# Reading the interface of a minibinder for an Exiguobacterium acetyltransferase

The target is a GCN5-related N-acetyltransferase from Exiguobacterium.

Target sequence: MEIRIIQAPEVISLRHEVLRPNQPIEMCTYPDDQREGTFHLGGIKDGHIVAVGTFIQRSHETYPELTYQLRGMATSPAVRGEGYGKALLEEARNRLKAQGADGWWCNARLVAVPFYERLGLTVASESFEIEGIGPHHIMVDRF

Starting binder: MTQEELQRAVAKILTGYFDEISAASSLLPGRMQRRLREIFRRFRAEVFERLGADADPEFARRVEEVVRELFREAVLAFADGELGFRQ

Structure prediction before any mutation:
């Protein structure tokens, strides 16, 4: 299974197709994609990007030591269950650990918590609402 | 104005708020919610002003729907850890 650094423009197509197929393409180009310290990983199968993830250098105010935010995870339905999401996060963890980073965080919708728990993240907060979306937890992975 | 043209016009205005929405994601939950509401008010006001939406109630209703829909998607993109198999 091949996981590699990809460039910011390479994440757009899969974000659009998987996350926002019915929205204008402008909704898939994030300003933080070019933020200093940000990197993107792609899962490659048969020469095609089939999974993407974005790791933004930004600390949560409650966890200043966790200097990366996980965002924009998208996996092609064609490779569902083949472990690309897990492989992306494992590669990101290894790269960040080698850089001396202490961990990452995300705001996870309640429905996504079991997925992230299987990948080694833990719930770090009580449930909170994001208006219009639903209940969330802050989830962290400390290296 | 078609629905697609409206969505694109509103999305272009919304891109000017992406940095603020993204920065809000790193705040304590109560502060994040207050910040997102303030961002939404300014974004909505800018859209209504630039599109002249108050001149026609039916157009205003369509604009309101698109404004709320696209703001929600931006919050998902920037405030949520977003996990992508959409059904």
């Amino acid at each position: 299974m091949e996981i590699r650094i990809i460039q910011a423009p390479e994440v757009i197509s899969l974000r659009h197709e998987v996350l926002r197929p019915n929205q204008p393409i402008e909704m898939c180009t994030y300003p933080d994609d070019q933020r200093e310290g940000t990197f993107h990983l792609g899962g490659i199968k048969d020469g095609h990007i089939v999974a993407v993830g974005t790791f933004i250098q930004r600390s949560h105010e409650t966890y200043p030591e966790l200097t990366y935010q996980l965002r924009g995870m998208a996996t092609s339905p064609a490779v569902r269950g083949e472990g690309y999401g897990k492989a992306l996060l494992e590669e990101a963890r290894n790269r960040l650990k080698a850089q001396g980073a202490d961990g990452w965080w995300c705001n996870a919708r309640l429905v996504a918590v079991p997925f992230y728990e299987r990948l080694g993240l833990t719930v770090a907060s009580e449930s909170f609402e994001i208006e219009g979306i639903g209940p969330h937890h802050i989830m962290v992975d400390r290296f | 104005m078609t629905q697609e043209e409206l969505q694109r016009a509103v999305a272009k205005i919304l891109t000017g708020y992406f940095d603020e929405i993204s920065a809000a994601s790193s705040l304590l939950p109560g502060r994040m919610q207050r910040r997102l509401r303030e961002i939404f008010r300014r974004f909505r006001a800018e859209v209504f002003e630039r599109l002249g939406a108050d001149a026609d109630p039916e157009f205003a209703r369509r604009v309101e729907e698109v404004v709320r829909e696209l703001f929600r998607e931006a919050v998902l993109a920037f405030a949520d850890g977003e996990l992508g198999f959409r059904q």

All structures and outcomes here are computational predictions of the interface, not measurements.

## Candidate 1

If we introduce F78→H/L83→I/G84→N, we see tighter predicted binding. H78 stays against target Y30 and keeps its backbone hydrogen bond to target R71. I83 remains beside target F115, trading target A112 for M73. N84 gives up a backbone bond to target M73 but reaches target V18 and L19. Better packing in the binder's tail may be responsible, though no mutation is isolated. This becomes the incumbent.

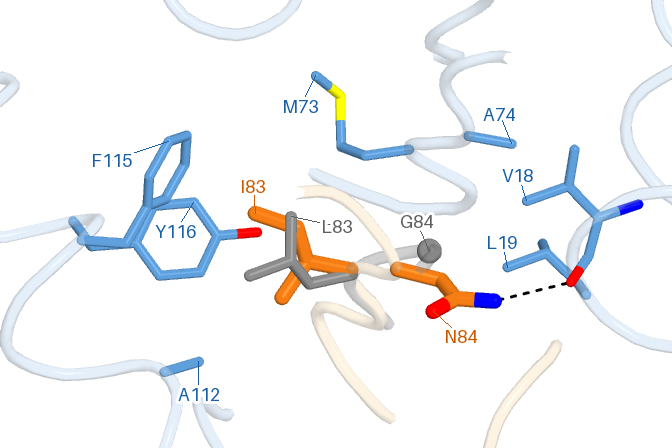
L83→I/G84→N near target V18, L19, M73 and F115, with old side chains gray, new ones orange and target residues blue. In every panel, a dashed line is a polar contact in that particular model; only those that persist from model to model count as bonds in the text.

## Candidate 2

If you make G81→K/E82→Q, predicted binding goes down. K81 pushes a long, charged side chain among target L70, M73, C106 and Y116, where glycine needed little room. Q82 reduces the salt bridge with target R20 to a hydrogen bond and loses the backbone bond to target M73. Crowding and lost charge pairing are both plausible costs.

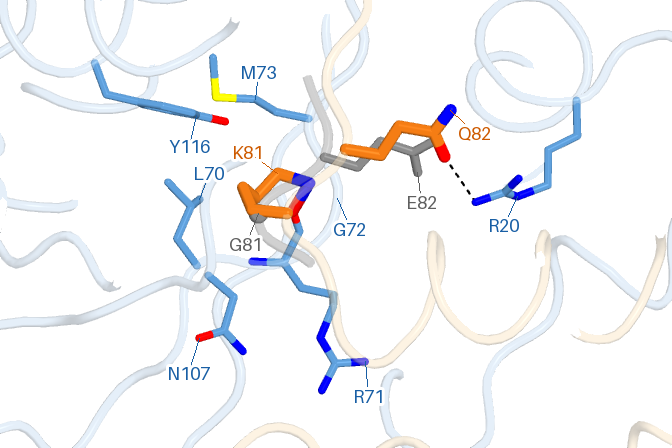
G81→K/E82→Q with target R20, L70, M73 and Y116.

## Candidate 3

With A23→N/E82→F installed, the binder is predicted to equal the incumbent, which stays. F82 forfeits the salt bridge to target R20 but lies against target M73 and F115, while N23 hydrogen-bonds to target R58. These gains may offset the loss, so the bridge is not indispensable in this setting.

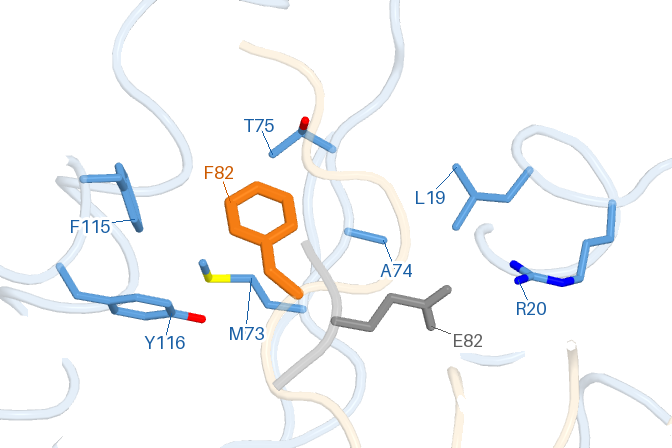
E82→F with target R20, M73 and F115.

## Candidate 4

Computationally, the binder carrying A23→G/R86→K binds comparably to the incumbent and is not kept. Binder position 23 only grazes target R58 either way. K86, like the arginine before it, rests against target R80, so a positive charge still faces a positive charge.

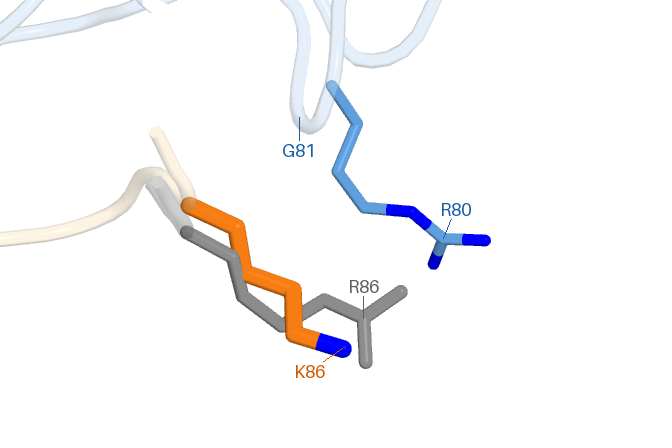
R86→K beside target R80 and G81.

## Candidate 5

The prediction for P29→L/R37→Q/E73→K is a large setback. In the binder's third helix, K73 replaces an acid that paired with target R20. In the second, Q37 reduces the salt bridge with target E131 to a hydrogen bond, and L29 loses target I138. Undoing complementary charges on both helices probably matters.

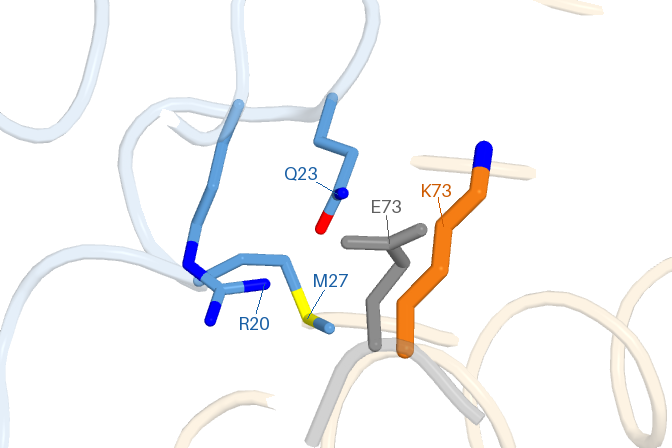
E73→K with target R20, Q23 and M27.

## Candidate 6

With E69→D/L76→V/A79→V, the modelled binder holds the target just as firmly, and the incumbent stands. The shorter V76 keeps target I133 but loses target R109, which now forms a salt bridge with binder D80. V79 preserves the backbone bond to target N107, and binder position 69 remains peripheral.

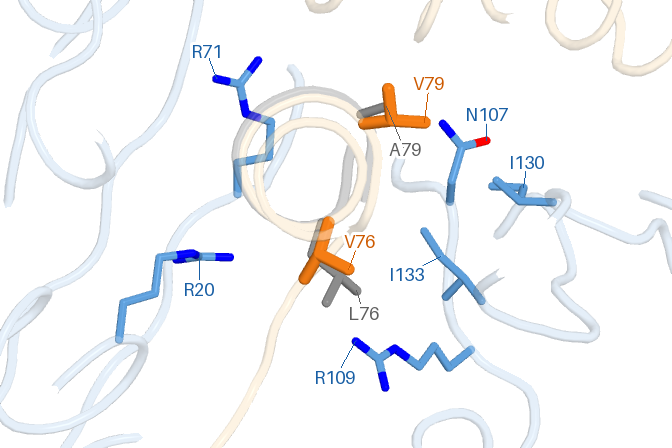
L76→V/A79→V with target N107, R109 and I133.

## Candidate 7

Introducing L14→V/L27→R/M32→Y/E69→Q gives steady predicted binding, and nothing is carried forward. V14 still meets target M27, Y32 covers target F128 and I130 as methionine did, and Q69 hardly reaches the target. R27 adds a salt bridge to target E61 without net benefit, perhaps because exposed ion pairs compete with water.

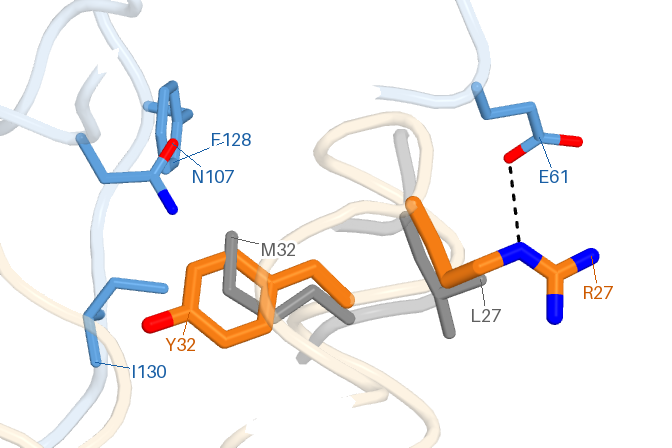
M32→Y/L27→R with target E61, F128 and I130.

## Candidate 8

If you make L28→K/A77→V, predicted binding stays put, as does the incumbent. K28 repeats leucine's contacts with target E61 without forming a salt bridge. V77 still leans on target Y30 and adds a backbone bond to target R71, but binder E73 loses its own to target R20.

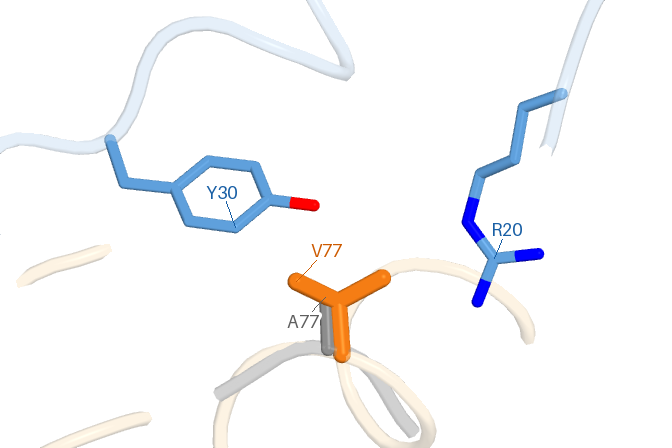
A77→V with target R20 and Y30.

## Candidate 9

With A23→D/N84→T installed, we expect an equivalent binder, so the incumbent remains. D23 gains a salt bridge to target R58, while neighbouring binder S22 loses its hydrogen bond to target R71. T84 keeps target V18 but not L19. The exchanges appear to cancel.

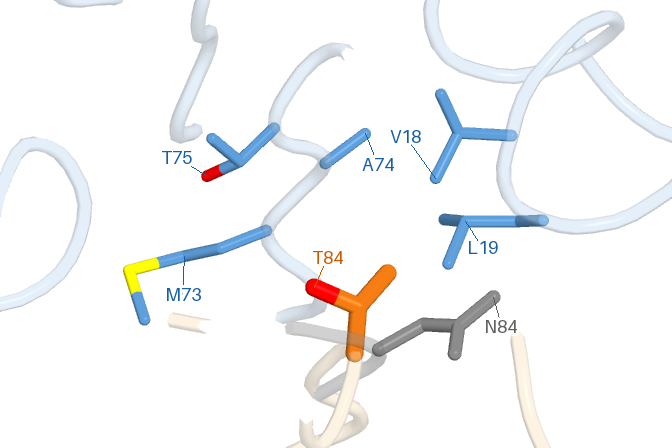
N84→T with target V18, L19 and M73.

## Candidate 10

Computationally, G30→E/L76→I/D80→Y/R86→Y compares favorably with the incumbent and replaces it. Where aspartate only hydrogen-bonded to target H136, Y80 keeps that bond and spreads its ring across target N107, A108, R109 and I133. E30 reaches target F128, I76 preserves leucine's contacts, and Y86 removes a positive charge from beside target R80. Filling the site around binder position 80 is an attractive explanation, but the credit belongs to the set.

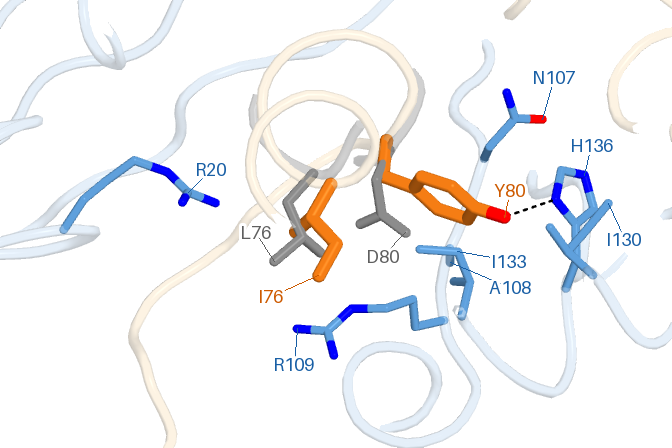
D80→Y/L76→I with target N107, R109, I133 and H136.

## Candidate 11

For K12→Y/S25→D/E82→F/Q87→M, the forecast is a severe setback. No reliable binding arrangement emerges, so there are no new contacts to read. Previously, binder K12 touched target E26, S25 hydrogen-bonded to target Q69, and E82 paired with target R20. Candidate 3 tolerated F82 on an earlier background, and the cause here stays unresolved.

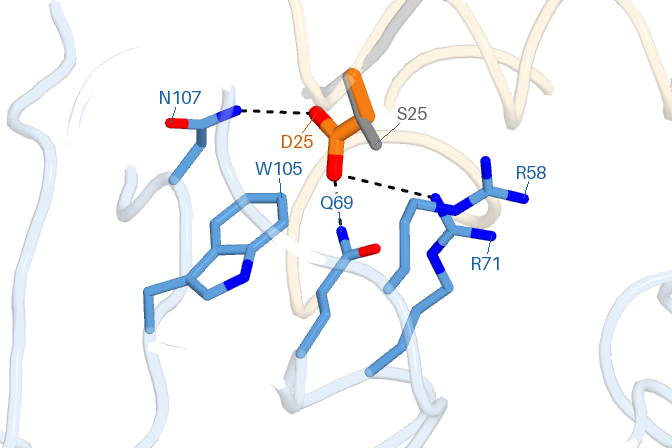
S25→D with target Q69, R71, W105 and N107.

## Candidate 12

With A77→D/Y80→M/G81→N/E82→R, the modelled binder holds the target far less firmly. M80 surrenders most of tyrosine's footprint, N81 adds bulk against target C106 and Y116, and R82 brings a like charge up to target R20. D77 does pair with that arginine, evidently without making up the difference.

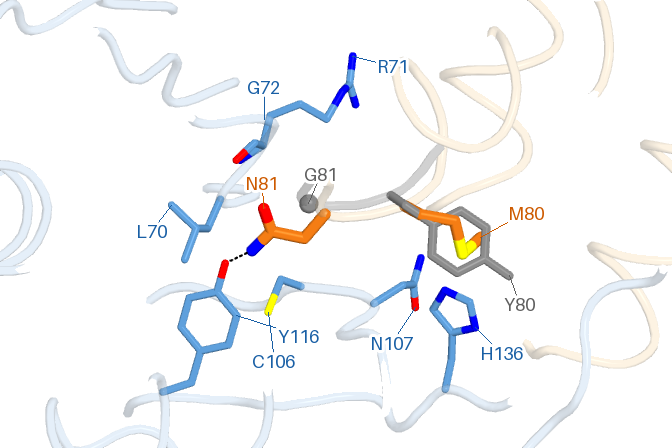
Y80→M/G81→N with target C106, N107, Y116 and H136.

## Candidate 13

If we introduce L28→P/N84→G, predicted binding tightens, giving a new incumbent. Restoring glycine at binder position 84 sacrifices contact with target V18 but yields backbone hydrogen bonds to target M73 and T75, suggesting a better fit along that strand. P28 loses a backbone bond to target E61 yet stays against it, and may stiffen the turn into the binder's second helix. Either mutation could contribute.

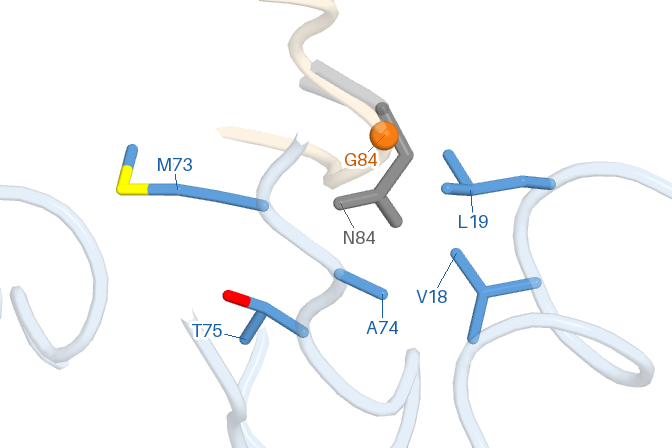
N84→G with target V18, M73 and T75.

## Candidate 14

If you make S22→E/G84→V/Q87→Y, computed binding is unchanged, and the incumbent holds. E22 pairs with target R71 but approaches the like-charged target D32. Y87 reaches target F115 and R118, while the binder's first helix sheds contacts with target P24 and E26. V84 keeps the backbone bonds to target M73 and T75, so they do not require glycine.

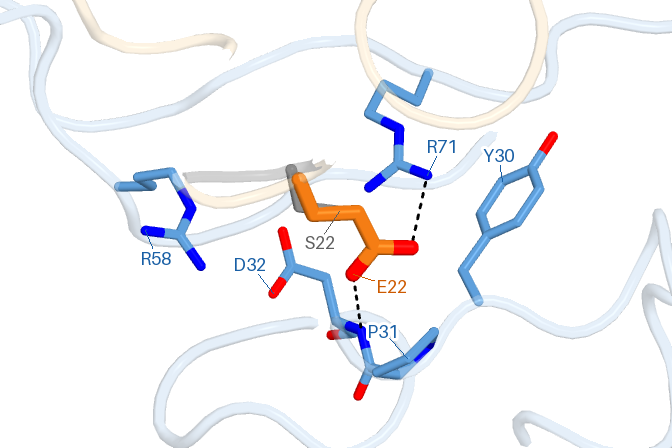
S22→E with target Y30, P31, D32 and R71.

## Candidate 15

With T15→K/E82→Y installed, the prediction is a far inferior binder. K15 settles against target E26. Y82 keeps target L19 and the backbone bond to target M73 but loses the salt bridge to target R20. Unlike F82 in candidate 3, it finds no new hydrophobic partners, which may matter. Binder P29 and M32 also leave target H136, though these changes do not clearly explain so large a drop.

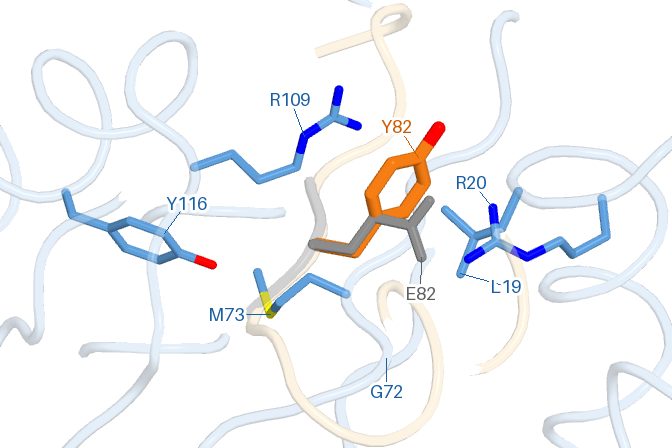
E82→Y with target L19, R20 and M73.

## Candidate 16

Computationally, S26→G/G81→N/E82→R/F85→A compares very unfavorably with the incumbent. G26 abandons target R58 and W105, and A85 loses the ring's contacts with target T75 and F115. N81 again occupies the space by target C106 and Y116, while R82 faces both target R20 and R109. Lost packing and repulsion probably compound each other.

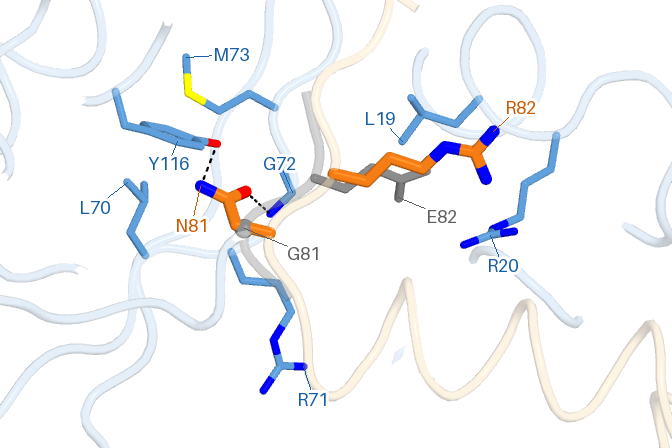
G81→N/E82→R with target R20, L70, M73 and Y116.

## Candidate 17

T15→R/F18→H/E73→M amounts to a major predicted setback. R15 scarcely reaches target E26. The more polar H18 keeps target P31 but loses target M27, and M73 on the binder loses both the salt bridge and the backbone bond to target R20. As in candidate 5, removing this acid accompanies a steep decline, although other mutations come with it.

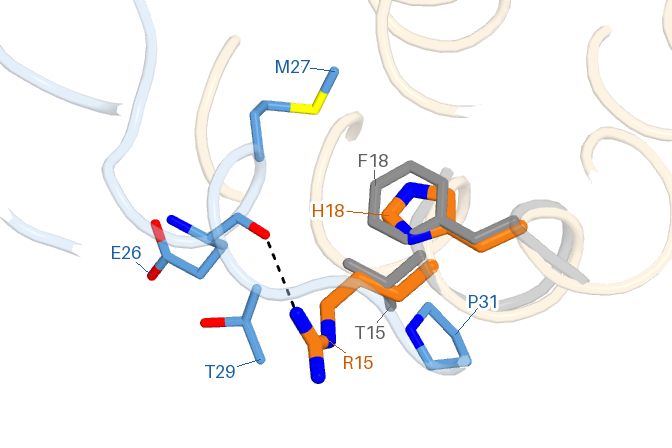
F18→H/T15→R with target E26, M27 and P31.

## Candidate 18

With L27→Q/G84→M, the modelled binder holds the target less firmly. Q27 retains the backbone bond to target H60. M84 touches target V18 and T75 but loses the backbone bonds to target M73 and T75 that glycine and valine both allowed. Its longer side chain may lift the tail off the strand.

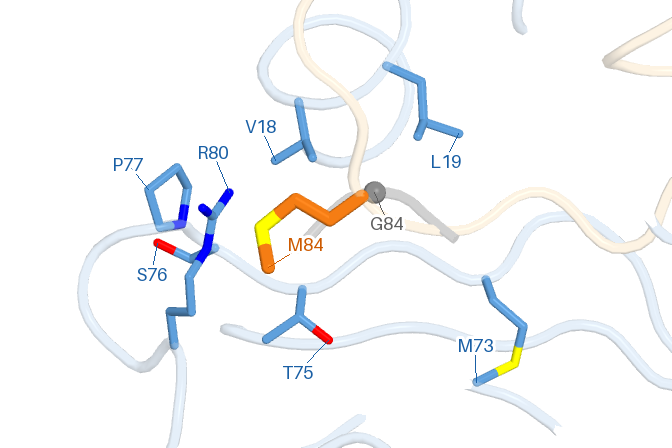
G84→M with target V18, M73 and T75.

## Candidate 19

Introducing R31→G/Y86→T/Q87→E leaves predicted binding steady, and the incumbent stays. G31 gives up the salt bridge to target E61, while E87 gains one to target R118. T86 shifts from target R80 to target M73 and F115. Gains at the tail may balance the loss in the second helix.

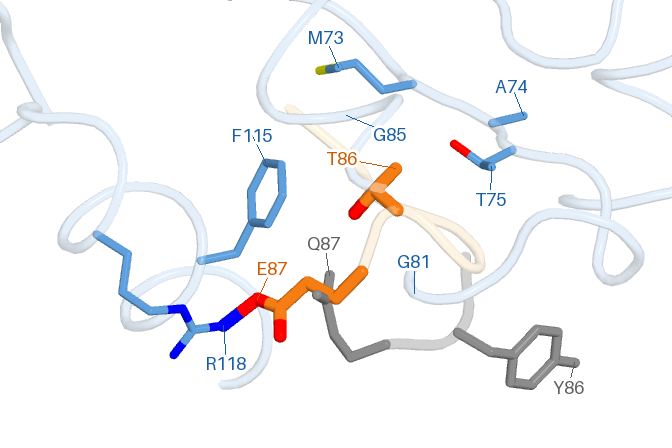
Q87→E/Y86→T with target M73, F115 and R118.

## The final design

Candidate 13 is the best overall, with a confidently modelled interface and far better predicted binding than the start. It carries L28→P/G30→E/L76→I/F78→H/D80→Y/L83→I/R86→Y, with position 84 back at glycine.

Final binder: MTQEELQRAVAKILTGYFDEISAASSLPPERMQRRLREIFRRFRAEVFERLGADADPEFARRVEEVVRELFREAVIAHAYGEIGFYQ

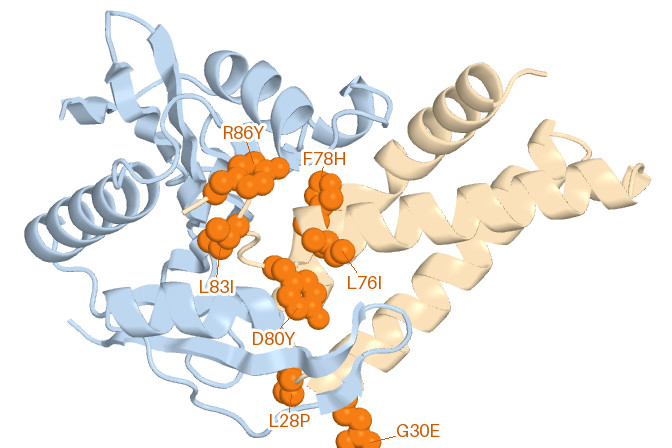
The final complex, with the target pale blue, the binder pale orange and side chains that differ from the start as orange spheres.

## What this target wants

Because mutations came in groups, these preferences are inferences. The predictions favor a binder tail that lies close against the target's strands, with backbone bonds to target N107, M73 and T75. That suggests glycine at binder position 81, although it was only ever changed together with 82. At binder position 84, glycine and valine preserve the backbone pairing, whereas methionine does not.

They also favor well-placed hydrophobic and aromatic side chains: binder Y80 between target R109, I133 and H136, an aliphatic residue at 76 against target I133, I83 and F85 beside target F115, and F18 over target M27 and P31.

Around target R20, the predictions favor acids at binder positions 73 and 82. Every candidate that replaced E73 fared much worse, and E82 was replaced without net cost only once, when phenylalanine found other packing. Avoid positive charge there, bulk at 81, and trimming away the side chains at 26, 80 or 85. Candidates that added salt bridges from binder positions 22, 23, 27 or 87 brought no net predicted gain.